The target is an (S)-ureidoglycine aminohydrolase cupin domain-containing protein from Chloroflexota.

Target sequence: MTDNSALSVIDTNIPIKNFGKPVIQTGSTTRMDFGATPLPSAWIKEGNPTARSIPLARAEDNNLSCGLWGCQAGKFTFIYGCDEIVHILEGEVIIEENGATYTLKVGDVAFFPEGLETVWTVPKYVKKFAIFRSVREPLIDKVYMKLKKILKKAIGKA

Starting nanobody binder, numbered sequentially: QVQLQESGGGLVQAGGSLRLSCAASGSIRKILDRGWYRQAPGKEREQVAGITRGGRTDYADSVKGRFTISRDNDTVYLQMNSLKPEDTAVYYCAALQRNYKNRLGFEEYWGQGTQVTVSS

Computed backbone of the complex, before any changes:
Amino acid sequence: MTDNSALSVIDTNIPIKNFGKPVIQTGSTTRMDFGATPLPSAWIKEGNPTARSIPLARAEDNNLSCGLWGCQAGKFTFIYGCDEIVHILEGEVIIEENGATYTLKVGDVAFFPEGLETVWTVPKYVKKFAIFRSVREPLIDKVYMKLKKILKKAIGKA
Amino acid sequence: QVQLQESGGGLVQAGGSLRLSCAASGSIRKILDRGWYRQAPGKEREQVAGITRGGRTDYADSVKGRFTISRDNDTVYLQMNSLKPEDTAVYYCAALQRNYKNRLGFEEYWGQGTQVTVSS
């Protein structure tokens, strides 16, 4: 993971179809071509947790995807904007959530529901395989929010 | 994709108040974290206040008790009371999302900034 920064390439053109038909997407957890994926500076509490990743596969609508992620020692906030399943491949991480503490080591799997606000402590480094699931915003909610804005503007006219 | 529009900056006397607004448009439902940052000349940009998607707030020590961040759907506010000359800076709003093409990463969106000047 670390010290492979010279080969920092994230390929955003993962093939998902060939001649209009879906194709198998494959990837390996042994890939070394990690790209820089910095944590938001507002989330960093301690150290210099340098994060890197490799996207491996995704659904056409981008509501399901997976990839590899690795991070150096540090402490940081992590807010979950979608459901995430994690499988620890290397190292370990200590996660605090709502007063509880979880230690994840090699081989452990965890599910993080959307909406969690956590604190991660990485003692040395950690590497994970992650699966992300997000729910598409329903069209009716989009229309409702648009109508609500139009109505609010109309009522607000004096 | 998120666009941010700031308003409410200006000149105010020490001890006075200002209220900054930051309207967001685009994919706002996926915003994880929103905040206000400031940058005085010759200094690095610093976070002043933050509000998470779940409503948890955080403040820089220098503004605790004087500034309040709040959110109303697509708009985030910063109420600034008991202003001091040391609060003089360009204030930026920011929003954080997961990167669309690589969910393992993040994107930060920034407003253009609004000048706040506190005089005696």
């Amino acid at each position: 993971m670390t010290d492979n920064s010279a080969l920092s390439v994230i390929d955003t053109n993962i093939p998902i179809k060939n001649f209009g038909k879906p194709v198998i997407q494959t990837g390996s957890t042994t890939r070394m071509d990690f790209g820089a994926t910095p944590l938001p500076s507002a989330w960093i509490k301690e150290g210099n947790p340098t994060a890197r990743s490799i996207p491996l596969a995704r659904a056409e609508d981008n509501n399901l995807s997976c990839g590899l992620w690795g991070c150096q020692a540090g402490k940081f906030t992590f807010i979950y904007g979608c459901d995430e399943i994690v499988h620890i491949l290397e190292g370990e991480v200590i996660i605090e959530e709502n007063g509880a503490t979880y230690t994840l080591k090699v081989g452990d799997v965890a599910f993080f529901p959307e909406g969690l606000e956590t604190v991660w402590t990485v003692p040395k480094y950690v590497k994970k395989f992650a699966i992300f699931r997000s729910v598409r915003e329903p069209l009716i909610d989009k229309v409702y929010m648009k109508l609500k804005k139009i109505l609010k503007k109309a009522i607000g006219k004096a | 994709q998120v666009q941010l529009q700031e308003s409410g900056g200006g000149l105010v006397q020490a001890g006075g108040s200002l209220r900054l607004s930051c309207a967001a448009s685009g994919s706002i439902r996926k915003i994880l974290d929103r905040g206000w940052y400031r940058q005085a000349p010759g200094k690095e940009r610093e976070q002043v206040a933050g509000i998470t998607r779940g409503g948890r707030t955080d403040y820089a020590d220098s503004v605790k008790g004087r500034f309040t961040i709040s959110r109303d759907n697509d708009t985030v506010y910063l109420q600034m009371n008991s202003l001091k000359p040391e609060d003089t800076a360009v204030y930026y709003c920011a929003a954080l999302q997961r990167n669309y093409k690589n969910r393992l990463g993040f994107e930060e969106y920034w407003g253009q900034g609004t000048q706040v000047t506190v005089s005696s």

All structures and binding outcomes here are computed predictions, with no measured affinities behind them.

## Variant 1

Q: What happens when the starting binder takes D to Y at position 33, R to K at 103, L to P at 104 and F to I at 106?

A: The calculation strongly disfavors it, and the start remains the current lead. No reliable pose emerges. Originally, binder D33 hydrogen-bonds to target W43, while R103, L104 and F106 in CDR3 cover a largely hydrophobic surface including target W69, F78 and F132. Disturbing all these together probably costs too much.

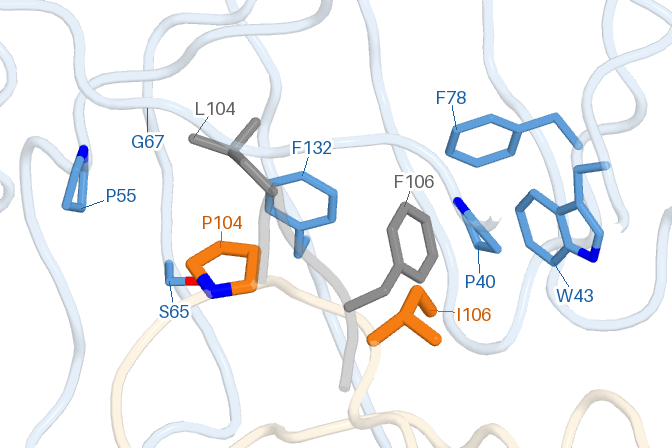
L to P at 104 and F to I at 106, overlaid on the starting pose near target W43, F78 and F132, with old side chains gray, new ones orange and target residues blue. These views use one predicted model apiece and draw its polar contacts as dashes; the description keeps to bonds found in a majority of the models.

## Variant 2

Q: How do R to Y at position 29, Y to V at 100, N to F at 102 and G to K at 105 fare?

A: The modelled interface deteriorates. Binder F102 and K105 add packing, but Y29 cannot keep arginine's salt bridge to target E137, and V100 loses the backbone hydrogen bond to target N62. The polar losses may outweigh the gains.

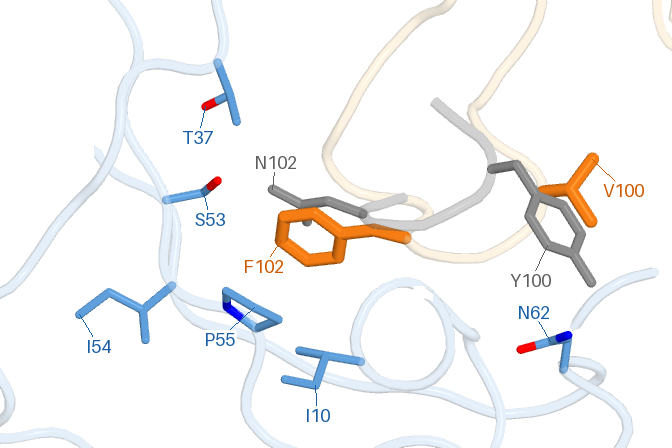
N to F at 102 and Y to V at 100, near target S53, P55 and N62.

## Variant 3

Q: What follows from K to L at position 101 and L to N at 104?

A: The score is essentially level, so the lead stays. The pose shifts, and binder residue 101 moves from target T12 to R58. Binder N104 still touches target W69 and F132 and hydrogen-bonds to the L68 backbone, perhaps offsetting its reduced packing.

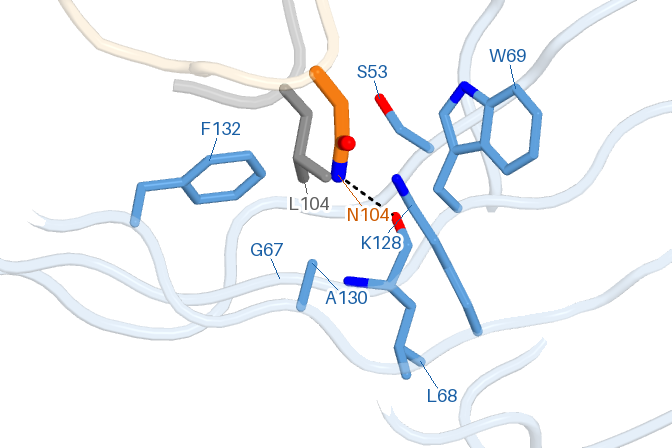
L to N at 104, near target L68, W69 and F132.

## Variant 4

Q: What about L to F at position 32, R to Y at 98, L to D at 104 and F to H at 106?

A: They are predicted to impair binding severely. No dependable pose is found. Binder L104 and F106 lie against target aromatic rings, where a charged aspartate and a more polar histidine plausibly fit poorly, though no single substitution can be blamed.

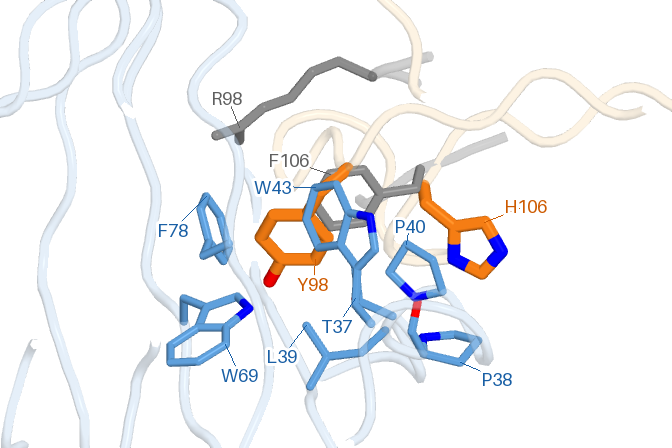
R to Y at 98 and F to H at 106, overlaid on the lead's pose near target P40, W43 and F78.

## Variant 5

Q: How does L to F at position 32 do with G to L at 105?

A: This variant is inferior by the score. In CDR1, binder F32 reaches beyond target W43 to I79 and G81, while L105 rests on target T37. However, hydrogen bonds from binder D33 to target W43 and binder T52 to target E117 disappear, and binder D58 nears the like-charged E117. Added bulk may displace these neighbors.

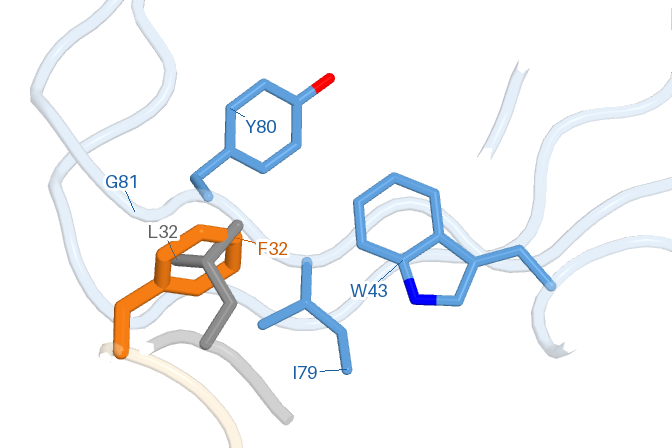
L to F at 32, near target W43, I79 and G81.

## Variant 6

Q: What comes of R to P at position 103 and L to F at 104?

A: The modelled interface improves, making this the current lead. Binder F104 keeps leucine's contacts with target S53, G67, L68, W69 and F132 and adds A130, suggesting that the ring fills this patch of strands better. Binder P103 gives up a hydrogen bond to the target N62 backbone but stays against F132, and may stiffen CDR3. As the pose shifts, binder R98 trades target F78 and its E84 salt bridge for G81 and C82.

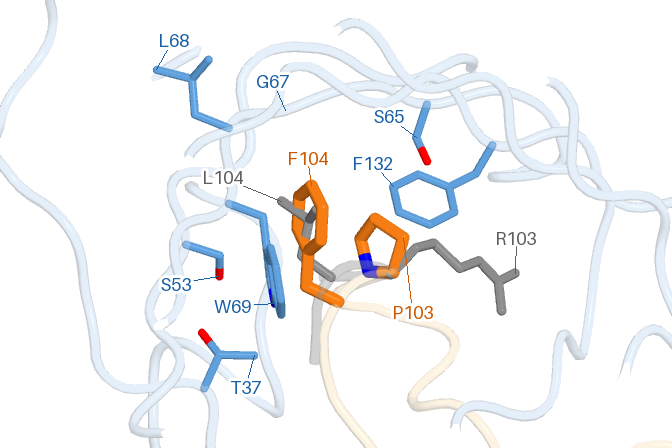
L to F at 104 and R to P at 103, near target G67, W69 and F132.

## Variant 7

Q: How does the new lead respond to R to K at position 53 and F to D at 106?

A: It becomes far inferior by the score. The binding pose is left uncertain. Lysine could in principle keep binder R53's salt bridge to target E114, so the likelier cause is a charge replacing binder F106 against the nonpolar target P40, W43 and F78.

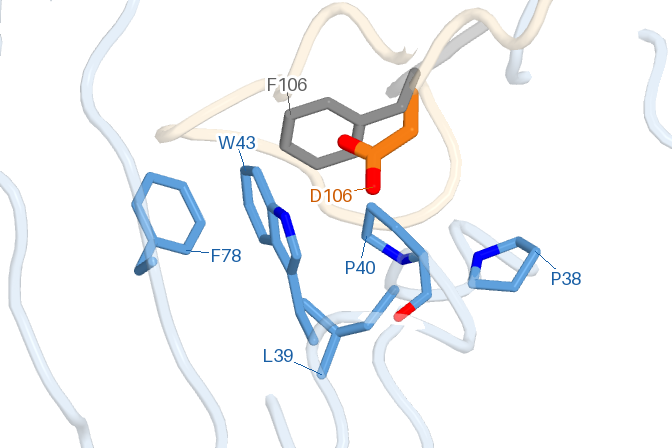
F to D at 106, overlaid on the lead's pose near target P40, W43 and F78.

## Variant 8

Q: What is the effect of R to T at position 56 and E to Y at 108?

A: Predicted binding hardly changes, and neither is kept. Binder T56 replaces a salt bridge to target E117 with a hydrogen bond. Binder Y108 meets target P40 and hydrogen-bonds to the S41 and A42 backbone, contacts that glutamate scarcely made, yet no net benefit appears.

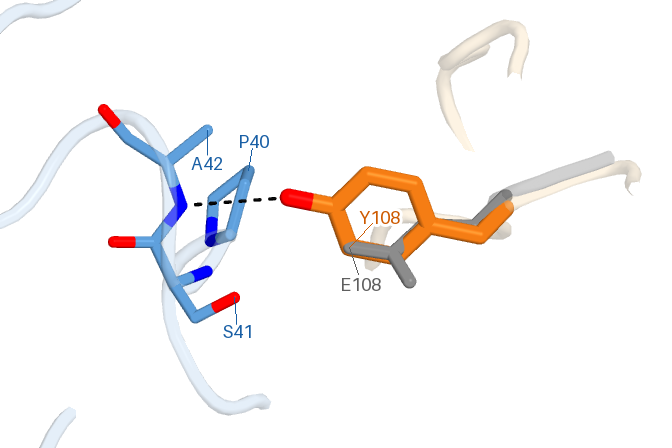
E to Y at 108, near target P40, S41 and A42.

## Variant 9

Q: How do R to Q at position 98, K to E at 101, P to F at 103 and F to L at 104 compare?

A: The calculation disfavors them. In a shifted pose, binder F103 spreads over target S53, P55 and G67, but L104 retains only W69 and F132. Binder Q98 and E101 merely graze the target. Moving the ring one position earlier apparently fails to compensate.

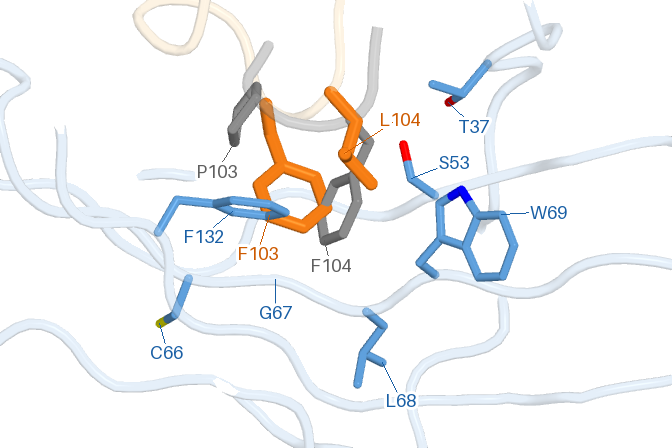
F to L at 104 and P to F at 103, near target S53, W69 and F132.

## Variant 10

Q: What results from G to T at position 54 and R to Q at 98?

A: The calculation is indifferent, leaving the lead in place. In CDR2, binder T54 hydrogen-bonds to target E117, as glycine's backbone did. Binder Q98 keeps target G81 but releases C82, so arginine's charge seems dispensable here.

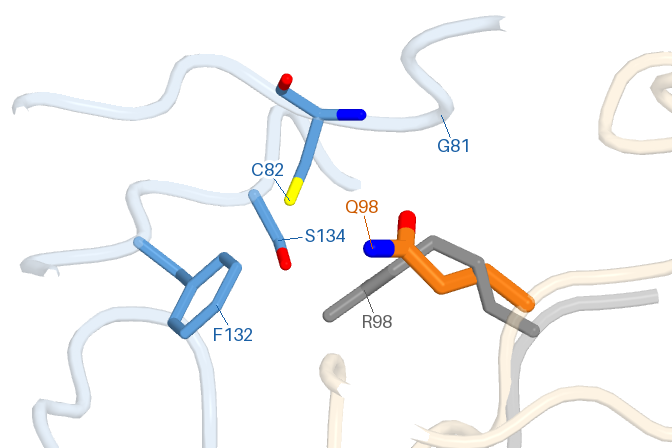
R to Q at 98, near target G81 and C82.

## Variant 11

Q: And G to M at position 54 with R to Q at 98?

A: The modelled interface is about as good as the lead's, which stands. Binder M54 preserves the backbone hydrogen bond to target E117 and adds packing there. That bond needs no particular side chain, which may explain the tolerance.

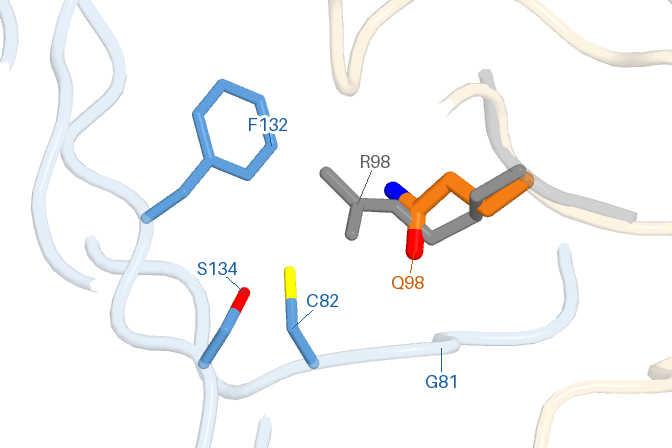
R to Q at 98, beside target G81, C82 and F132.

## Variant 12

Q: What do L to F at position 32 and R to K at 56 produce?

A: The modelled interface deteriorates sharply. Binder K56 touches target E117 without arginine's salt bridge, and the pose shifts. Binder F32 again reaches target G81, and again binder D33 and T52 lose their hydrogen bonds to target W43 and E117. The repetition points toward the phenylalanine.

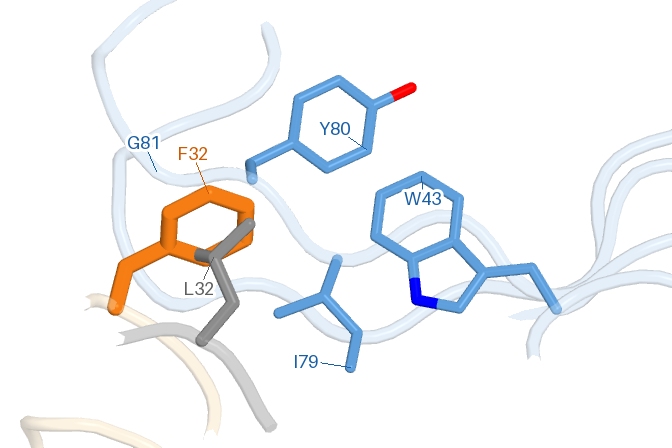
L to F at 32, beside target W43, I79 and G81.

## Variant 13

Q: What about R to G at position 98, Y to I at 100, N to G at 102 and F to R at 106?

A: This set is heavily disfavored by the calculation. It yields no credible pose. Arginine brings charge to binder F106's hydrophobic site on target P40, W43 and F78, and the glycines may loosen CDR3.

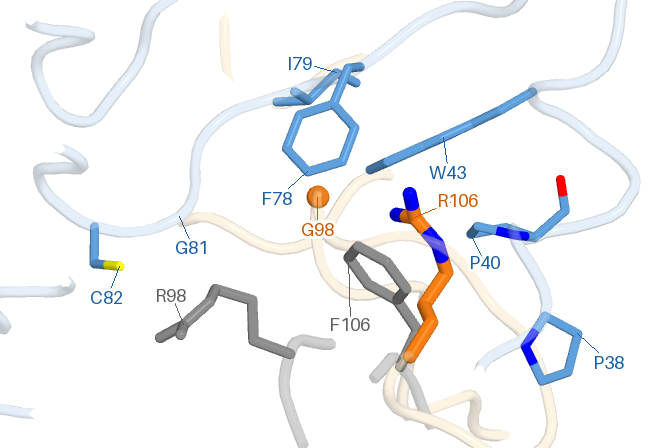
F to R at 106 and R to G at 98, overlaid on the lead's pose near target W43, F78 and G81.

## Variant 14

Q: How does L to F at position 32 fare with N to L at 102?

A: The pair is predicted to impair binding greatly. The binder cannot be placed with confidence. Its N102 only brushes the target, whereas L32 sits against target W43 and I79, so crowding at 32 is plausible but unproven.

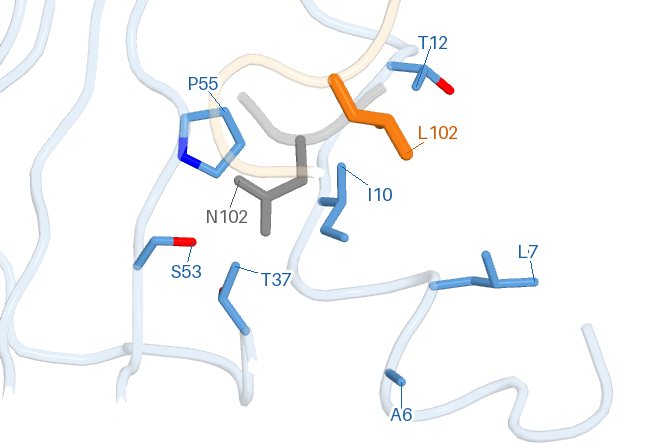
N to L at 102, near target I10, T37 and P55.

## Variant 15

Q: What follows from R to T at position 56, R to Q at 98, Y to P at 100 and K to D at 101?

A: They are predicted to improve binding, and all enter the current lead. Binder P100 and D101 make backbone hydrogen bonds to target N62 and R58, where their predecessors had little contact. Binder T56 hydrogen-bonds to target E117, and Q98 touches target G81. Both appeared in neutral variants, so positions 100 and 101 may drive the gain, though neither is tested alone.

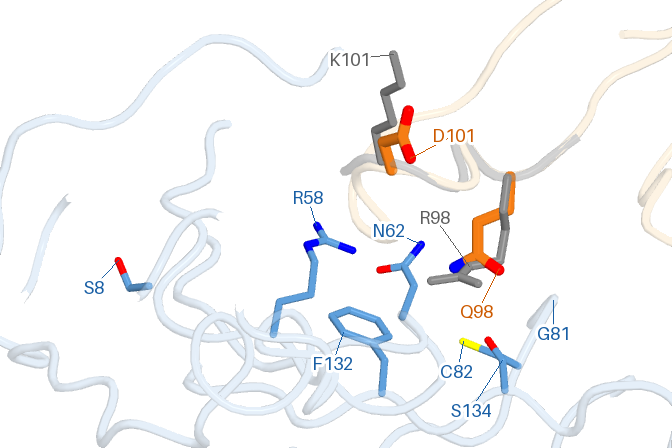
R to Q at 98 and K to D at 101, near target R58, N62 and G81.

## Variant 16

Q: What happens with D to S at position 33, T to V at 52, G to A at 54 and F to I at 104?

A: The result is greatly inferior by the score, and the lead holds. No trustworthy pose remains. Valine lacks the hydroxyl that binder T52 offers target E117, serine may not reach target W43, and isoleucine probably covers less than binder F104.

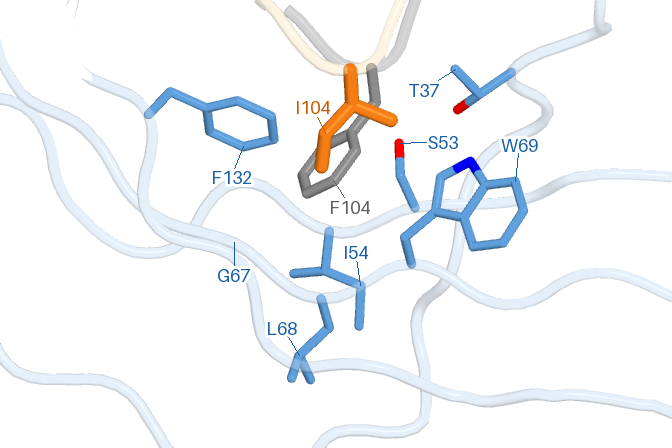
F to I at 104, near target G67, W69 and F132.

## What the target wants

Variant 15 is best overall, far superior to the start by the score, with a moderately confident predicted interface. It carries T56, Q98, P100, D101, P103 and F104.

Final sequence: QVQLQESGGGLVQAGGSLRLSCAASGSIRKILDRGWYRQAPGKEREQVAGITRGGTTDYADSVKGRFTISRDNDTVYLQMNSLKPEDTAVYYCAALQQNPDNPFGFEEYWGQGTQVTVSS

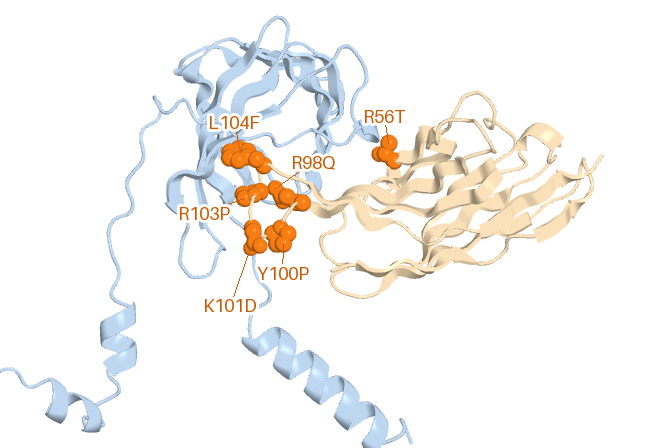
The final complex, with target pale blue, binder pale orange and side chains that differ from the start as orange spheres.

The predictions favor a hydrophobic CDR3 core: binder F104 against target W69, A130 and F132, P103 beside it, and L96 and F106 on target P40 and W43. Around this, they favor a modest leucine at binder position 32, D33 bonding to target W43, R53 pairing with target E114, and hydrogen-bond donors at binder positions 52, 54 and 56 for target E117. Binder P100 and D101 add backbone bonds to target N62 and R58.

Judging from combined substitutions, they disfavor phenylalanine at binder position 32, charged or smaller residues at 106, and extra packing gained at the expense of the hydrogen bonds to target W43 and E117.